# A helical minibinder against a Dokdonia divalent cation tolerance protein

## The starting interface

The starting design is a 72-residue minibinder that lays its first helix across the divalent cation tolerance protein from Dokdonia, with its second helix alongside. All structures and outcomes described here are computational predictions, not experimental measurements.

Target sequence: MMLLNVVAHSAAQAREITIYLLENKFVAQASIGEKELYELNSDHELQGSKQYVIKGISKALLFDTINKKLRKKYQKRMPTLFAEPLIYMDFEQNKEFLERIVKV

Starting design: SPAERERRRERGLFLEFLADQVAAKGLMGIVPKADVEEILRLVRRARDTESEAEAERLERETKRLHRRLMAQ

Backbone model:
Amino acid sequence: MMLLNVVAHSAAQAREITIYLLENKFVAQASIGEKELYELNSDHELQGSKQYVIKGISKALLFDTINKKLRKKYQKRMPTLFAEPLIYMDFEQNKEFLERIVKV
Amino acid sequence: SPAERERRRERGLFLEFLADQVAAKGLMGIVPKADVEEILRLVRRARDTESEAEAERLERETKRLHRRLMAQ
Repeated sequence: MMLLNVVAHSAAQAREITIYLLENKFVAQASIGEKELYELNSDHELQGSKQYVIKGISKALLFDTINKKLRKKYQKRMPTLFAEPLIYMDFEQNKEFLERIVKV
Repeated sequence: SPAERERRRERGLFLEFLADQVAAKGLMGIVPKADVEEILRLVRRARDTESEAEAERLERETKRLHRRLMAQ
């Protein structure tokens, strides 16, 4: 299993991508989080901005497929995309998630 | 038979779980992509065959490959 992370450019894009992932059964479930990103600018001043992060439970086997599909759909508007591996999880929940995600 | 169809479904889900566990290690860079593709190929063959004997053989081969790749 993997935890799919999609950092969208806007809240509207985050909602659109979440719907896309769920409708295609690329994720068993997903959440949208709003975070504040802080960094120092060239004048050493703290700059804050909003970040919209989708986290979806998926199959590690699907990462390349999801990457290609999102790249095709969004092109220059491609969100940041990465995954965290999930090696172990509760066995009953794992079975339920695998059944809700598209067969590979 | 109904029992046979259920056994085949459960085998398919279990073998896909094994391949996905290897794929998760592949995301970490520990298992080469070619090995992830190989175990998935075995799972697909085991799922697609109509022969119970072949499915059992492929299941054993998949389990052996899984143990080897997870030990890395």

On helix 1, binder Asp20 hydrogen-bonds to the backbone of target Met1, Ala60 and Leu61. Binder Arg9, Leu13, Glu16 and Phe17 face the target's Lys59 and the helix bearing Leu98 and Glu99, while binder Ala23, Leu27 and Met28 cover a nonpolar patch that includes target Ala60 and Pro85. From helix 2, Lys33 pairs with target Asp64, and Leu40, Arg44 and Arg47 meet the end of the target chain.

Each mutant is built on the best design so far and compared with it. Replacements always refer to the binder.

## The middle of helix 1

Gln21→Glu/Ala23→Ile is far less likely to bind, by the model, and yields no reliable complex. Gln21 only grazes target Ile87 and Tyr88, whereas Ala23 sits against target Ala60 and Leu61. A branched isoleucine may not fit there, although the added charge could also contribute.

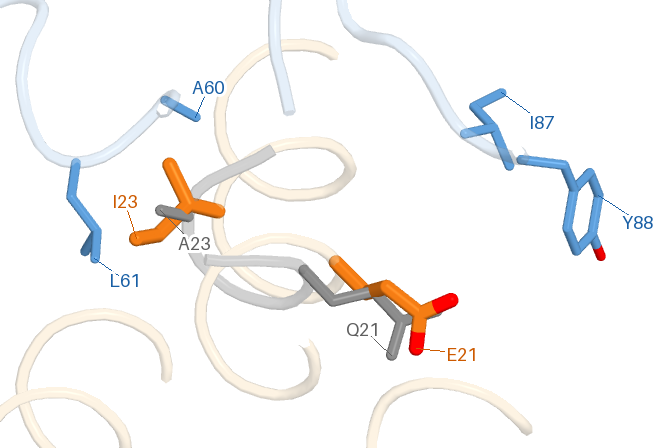
Ala23→Ile and Gln21→Glu near target Ala60, Leu61, Ile87 and Tyr88, with old side chains gray, new ones orange and target residues blue. The close-ups each come from a single predicted structure, whose polar contacts are dashed; the text counts only contacts that most of the models share.

For Asp20→Pro/Lys25→Pro/Arg47→Phe, predicted affinity is much lower. The model cannot place this binder with confidence. Proline cannot reproduce the side-chain hydrogen bonds of Asp20, and two prolines probably distort helix 1. Arg47, which lies against target Lys103, changes too.

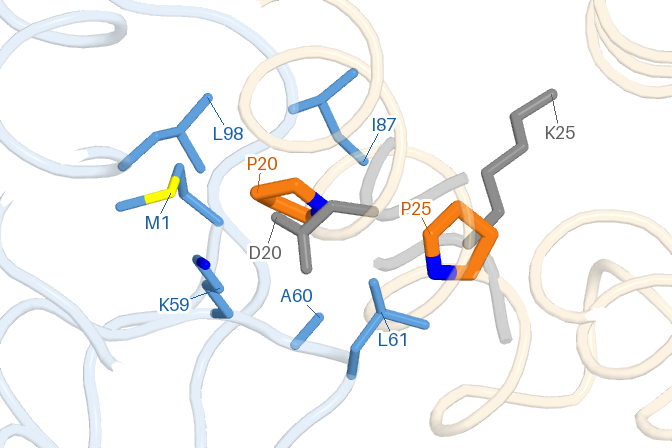
Asp20→Pro and Lys25→Pro, overlaid on the earlier pose, near target Met1, Lys59, Ala60, Leu61 and Ile87.

Asp20→Pro/Leu40→Asn is predicted to be severely deleterious, again without a dependable pose. Besides removing the aspartate, it puts a polar amide where Leu40 covers target Leu61 and Val104.

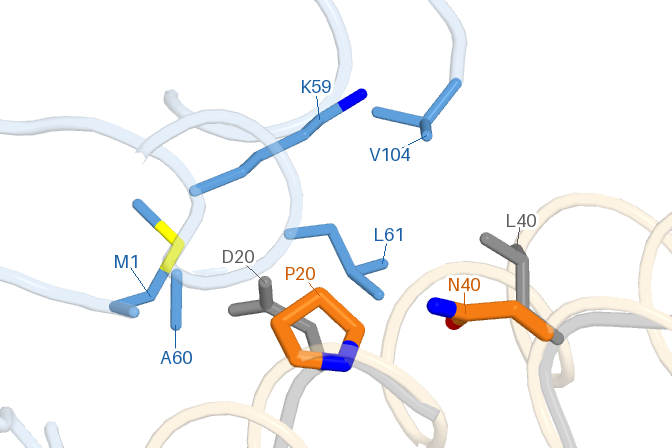
Asp20→Pro and Leu40→Asn, overlaid on the earlier pose, near target Met1, Leu61 and Val104.

The model rates Asp20→Met/Gln21→Tyr/Ala24→Asp as much less likely to bind, and its placement is uncertain. Methionine suits a helix but lacks the aspartate's carboxylate. Asp24 also brings a charge to where alanine brushes nonpolar target residues such as Pro85 and Ile87.

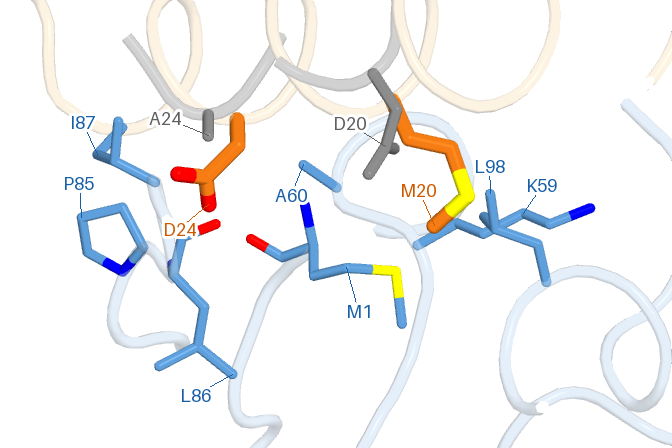
Asp20→Met and Ala24→Asp, overlaid on the earlier pose, near target Met1, Ala60, Pro85 and Ile87.

## Around target Asp64 and Pro85

Gly26→Arg is predicted to be beneficial and becomes the best design so far. Glycine makes no lasting contact, whereas arginine forms a salt bridge with target Asp64, and binder Ala19 now settles against target Leu61. Replacing a flexible glycine may also steady the helix.

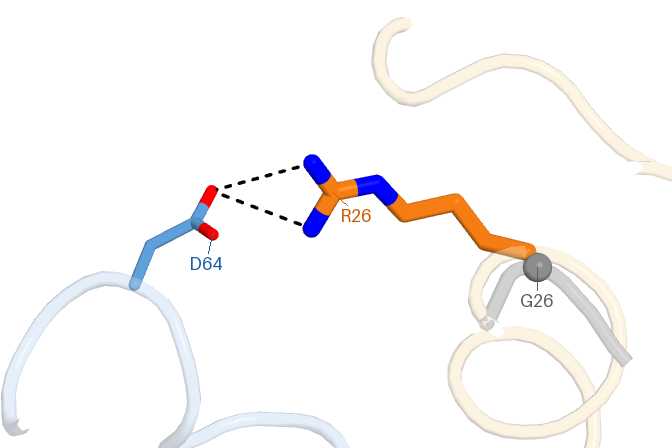
Gly26→Arg beside target Asp64.

With Ala24→Tyr/Leu27→Phe, predicted affinity is lower. Tyr24 reaches target Pro85, but Phe27 keeps only target Ala60 and Phe63, losing the leucine's contact with Met2. Binder Met28 leaves target Pro85 and Ile87, and the Lys33 salt bridge disappears. Two rings together may crowd this patch.

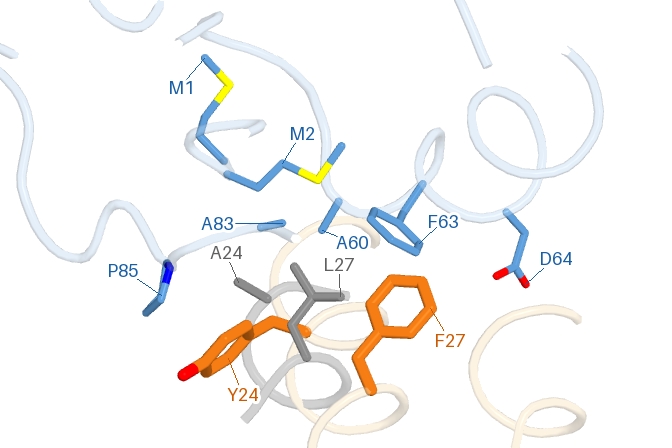
Leu27→Phe and Ala24→Tyr near target Met2, Ala60, Phe63 and Pro85.

Leu13→Ile/Lys33→Tyr/Arg47→Trp is predicted to be damaging. Ile13 and Trp47 still rest on target Glu99 and Lys103, respectively. However, Tyr33 cannot form the lysine's salt bridge with target Asp64, and Trp47 drops the arginine's hydrogen bond to the backbone of target Val104. These polar losses may explain the decline.

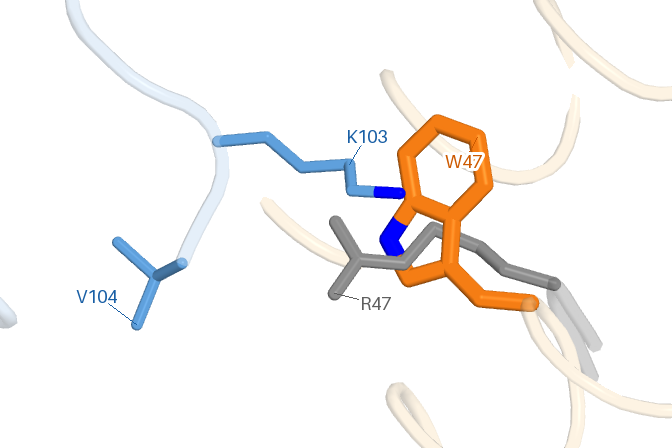
Arg47→Trp beside target Lys103 and Val104.

Leu27→Met/Val36→Ile has much lower predicted affinity, and no trustworthy pose emerges. In the parent, Leu27 touches target Met2, Ala60 and Phe63, while Val36 just reaches target Leu61. Both replacements are conservative, and the contacts do not explain so large a drop.

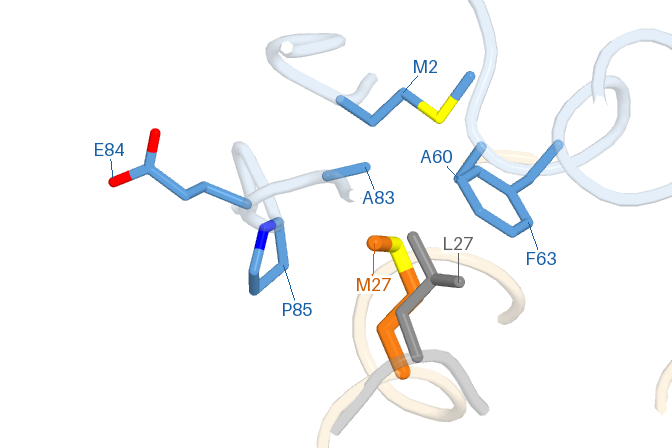
Leu27→Met near target Met2, Ala60, Phe63 and Pro85.

## The polar flank and the centre

Arg9→Asn/Glu10→Asp/Arg44→Val is predicted to be neutral and is not carried forward. The shorter side chains give up salt bridges with target Glu99 and Lys95 and a hydrogen bond to the backbone of target Val104. These peripheral interactions appear dispensable here, perhaps because water competes for them.

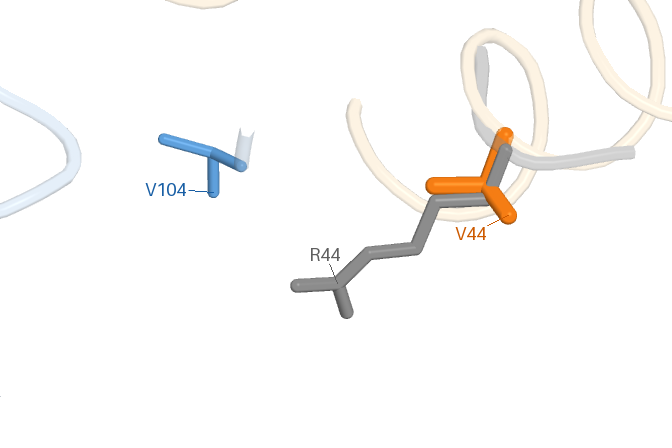
Arg44→Val beside target Val104.

Arg9→Met/Glu16→Arg/Asp20→Asn is far less likely to bind, by the model, which finds no convincing arrangement. Arg16 puts a positive charge where glutamate pairs with target Lys59, and Met9 cannot form a salt bridge with target Glu99. Asn20 keeps the aspartate's shape but loses its charge and one accepting oxygen.

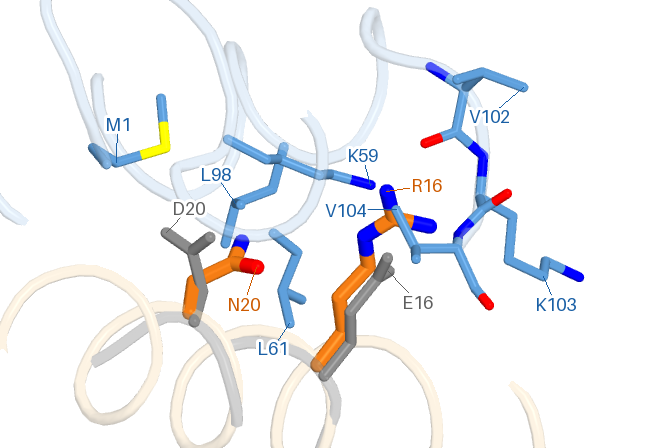
Asp20→Asn and Glu16→Arg, overlaid on the earlier pose, near target Met1, Lys59, Leu61 and Val104.

Predicted affinity is higher for Phe17→Tyr/Ala24→Val/Glu37→Asp, and all three replacements are kept. Val24 rests on target Met1, which alanine only skims. Tyr17 retains target Leu98 but loses Asn94, position 37 stays clear of the target, and the Lys33 salt bridge is lost. A snugger fit at position 24 is a plausible cause, though it is not tested alone.

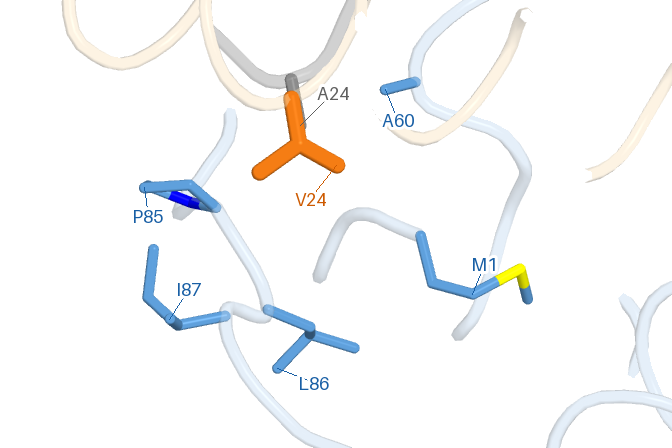
Ala24→Val near target Met1, Ala60, Pro85 and Ile87.

Leu13→Ile/Asp20→Glu/Arg44→Ala is predicted to be strongly damaging. Glu20 preserves the aspartate's backbone hydrogen bonds, but Ile13 and Ala44 lose touch with the target. Binder Arg9 also parts from target Glu99, and binder Leu40 from target Val104. The longer glutamate may keep its bonds only by shifting the helix, although the other replacements could be responsible.

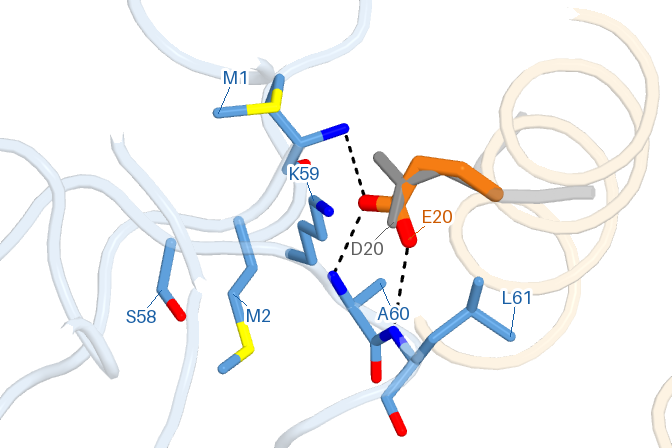
Asp20→Glu near target Met1, Lys59, Ala60 and Leu61.

## The two ends of the helix 1 contact

Leu27→Met/Asp35→Ala is more likely to bind, by the model, and becomes the best design so far. Met27 keeps target Met2 and Ala60 and extends to Ala83, Glu84 and Pro85, as suits a long, flexible side chain. Position 35 stays off the target, though alanine may stabilize helix 2. The earlier drop with Met27 may therefore reflect Ile36 or the different background.

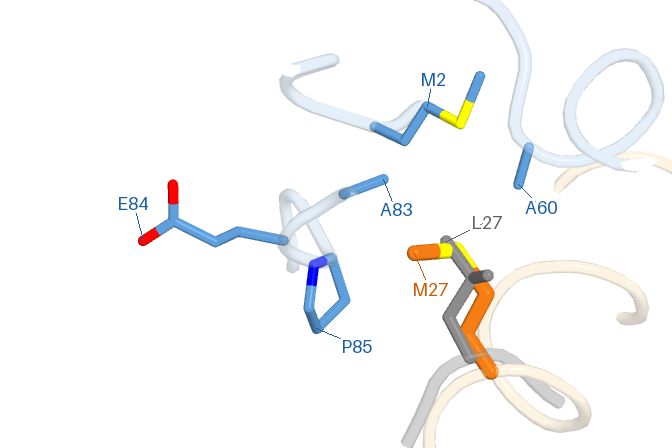
Leu27→Met near target Met2, Ala60, Ala83, Glu84 and Pro85.

Arg9→Tyr/Tyr17→Glu is predicted to be advantageous and is also adopted. Tyr9 trades a salt bridge with target Glu99 for a hydrogen bond and close packing against the same residue. Glu17 still lies on target Leu98 and adds a hydrogen bond to target Asn94. Both positions now combine packing with a polar bond, and either could supply the gain.

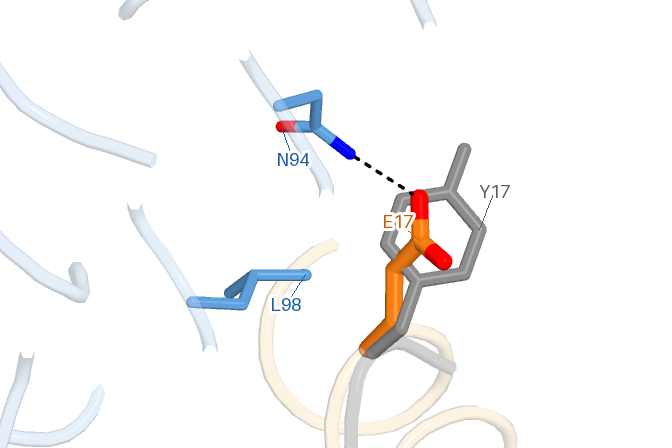
Tyr17→Glu beside target Asn94 and Leu98.

## Target Leu61 and its surroundings

Ala19→Met gives much lower predicted affinity. Methionine still touches target Leu61, but binder Asp20 shifts its packing from target Lys59 and Ala60 toward Met1 and Leu98, and binder Leu13 loses target Leu98. The larger side chain seems to push the helix out of position.

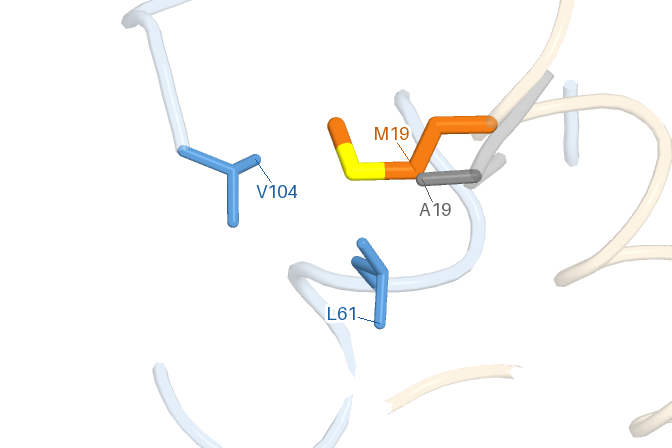
Ala19→Met beside target Leu61 and Val104.

Ala19→Gly is predicted to be deleterious. Without the methyl group, the residue hardly reaches target Leu61. Glycine probably leaves a gap and makes the helix less stable.

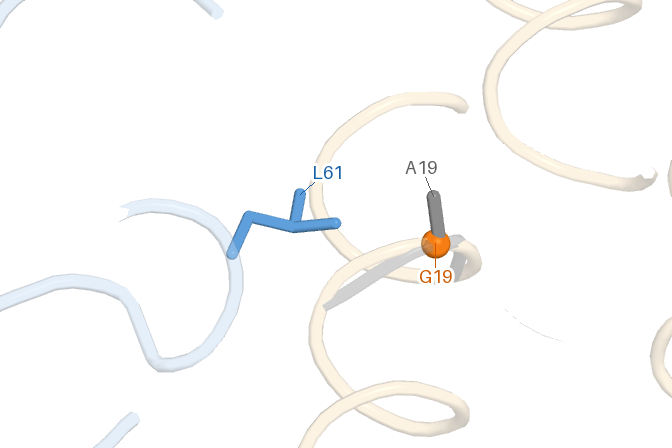
Ala19→Gly beside target Leu61.

The model finds Ala19→Leu less likely to bind. Contact with target Leu61 persists, and binder Val36 joins it, but binder Glu16 and Asp20 no longer pack against target Lys59, nor Asp20 against Ala60. Together, the three single replacements suggest a space about the size of a methyl group.

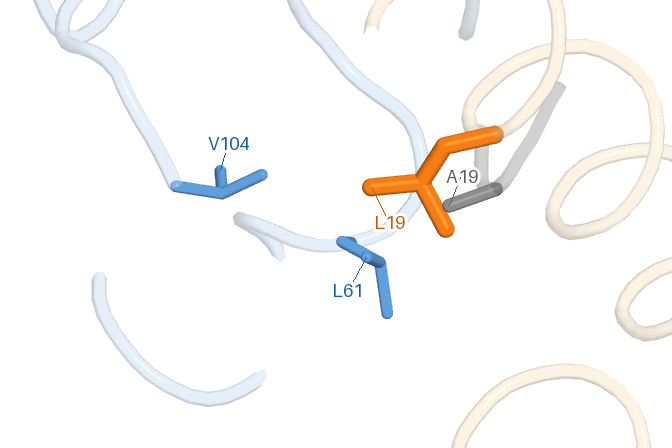
Ala19→Leu beside target Leu61 and Val104.

For Glu10→Lys/Asp20→Ala, predicted affinity falls sharply and the pose is unresolved. Alanine cannot make the aspartate's hydrogen bonds, and Lys10 replaces a salt bridge to target Lys95 with a like charge. Since that bridge appears dispensable in an earlier mutant, position 20 is the likelier cause.

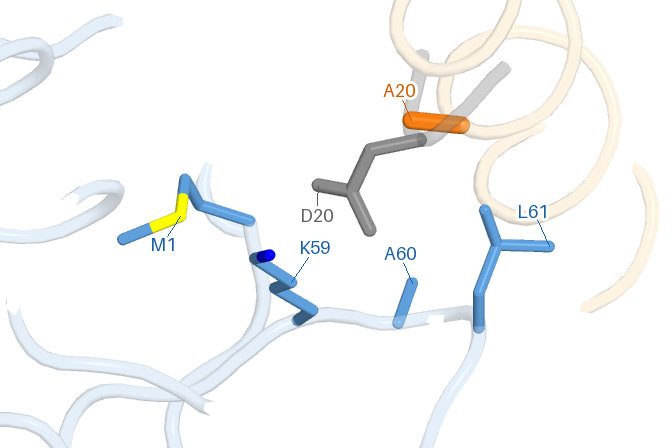
Asp20→Ala near target Met1, Lys59, Ala60 and Leu61.

Glu16→Asp/Asp20→Ala/Arg44→Tyr is predicted to be highly deleterious, with no well-defined complex. The central carboxylate is absent again. The shorter Asp16 may also fail to reach target Lys59, and the hydrogen bonds from Glu16 and Arg44 to target Val104 are both at risk.

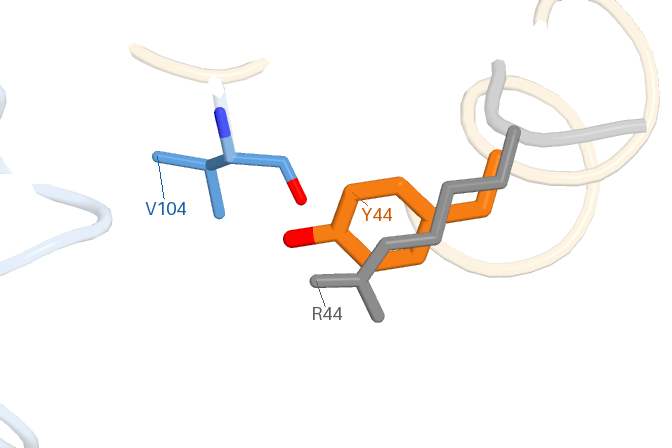
Arg44→Tyr, overlaid on the earlier pose, beside target Val104.

## The interface as a whole

The best design overall is the one produced by Arg9→Tyr/Tyr17→Glu. Relative to the start, it carries Arg9→Tyr/Phe17→Glu/Ala24→Val/Gly26→Arg/Leu27→Met/Asp35→Ala/Glu37→Asp. Its predicted affinity is far higher, and its interface is modelled with confidence.

Final design: SPAERERRYERGLFLEELADQVAVKRMMGIVPKAAVDEILRLVRRARDTESEAEAERLERETKRLHRRLMAQ

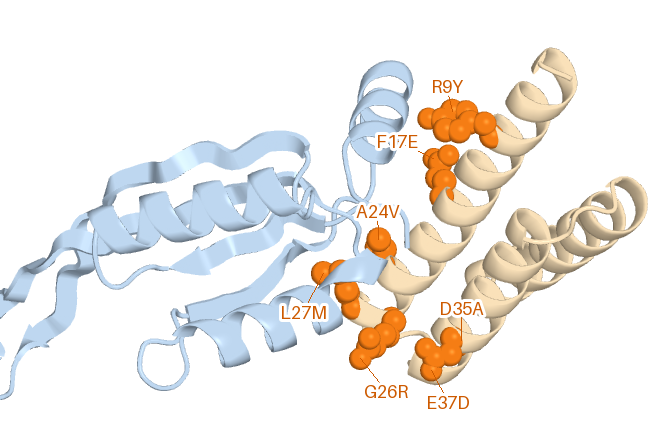
The final complex, with the target pale blue, the binder pale orange and side chains that differ from the start as orange spheres.

The predictions favor an aspartate at binder position 20, bonded to the backbone of target Met1, Ala60 and Leu61. Every mutant lacking it fares far worse, even with glutamate or asparagine, although each carries other replacements too. Around it, they favor small residues against target Leu61: alanine at 19 and, less certainly, at 23, with Leu40 alongside from helix 2.

On the nonpolar patch spanning target Met1, Met2, Pro85 and Ile87, the favored side chains are aliphatic: Val24, Met27 and Met28. At the rim, the model favors arginine at 26 opposite target Asp64 and retains Glu16 opposite target Lys59. Along the target helix bearing Asn94, Leu98 and Glu99, it favors Tyr9 and Glu17, which both pack and hydrogen-bond, with Leu13 between them. The outer polar contacts of positions 10 and 44 seem less important.

The predictions argue against replacing Asp20 and against enlarging or trimming Ala19. On the weaker evidence of combined replacements, they also disfavor prolines in helix 1, paired aromatic rings at 24 and 27, and positive charge facing the target's lysines.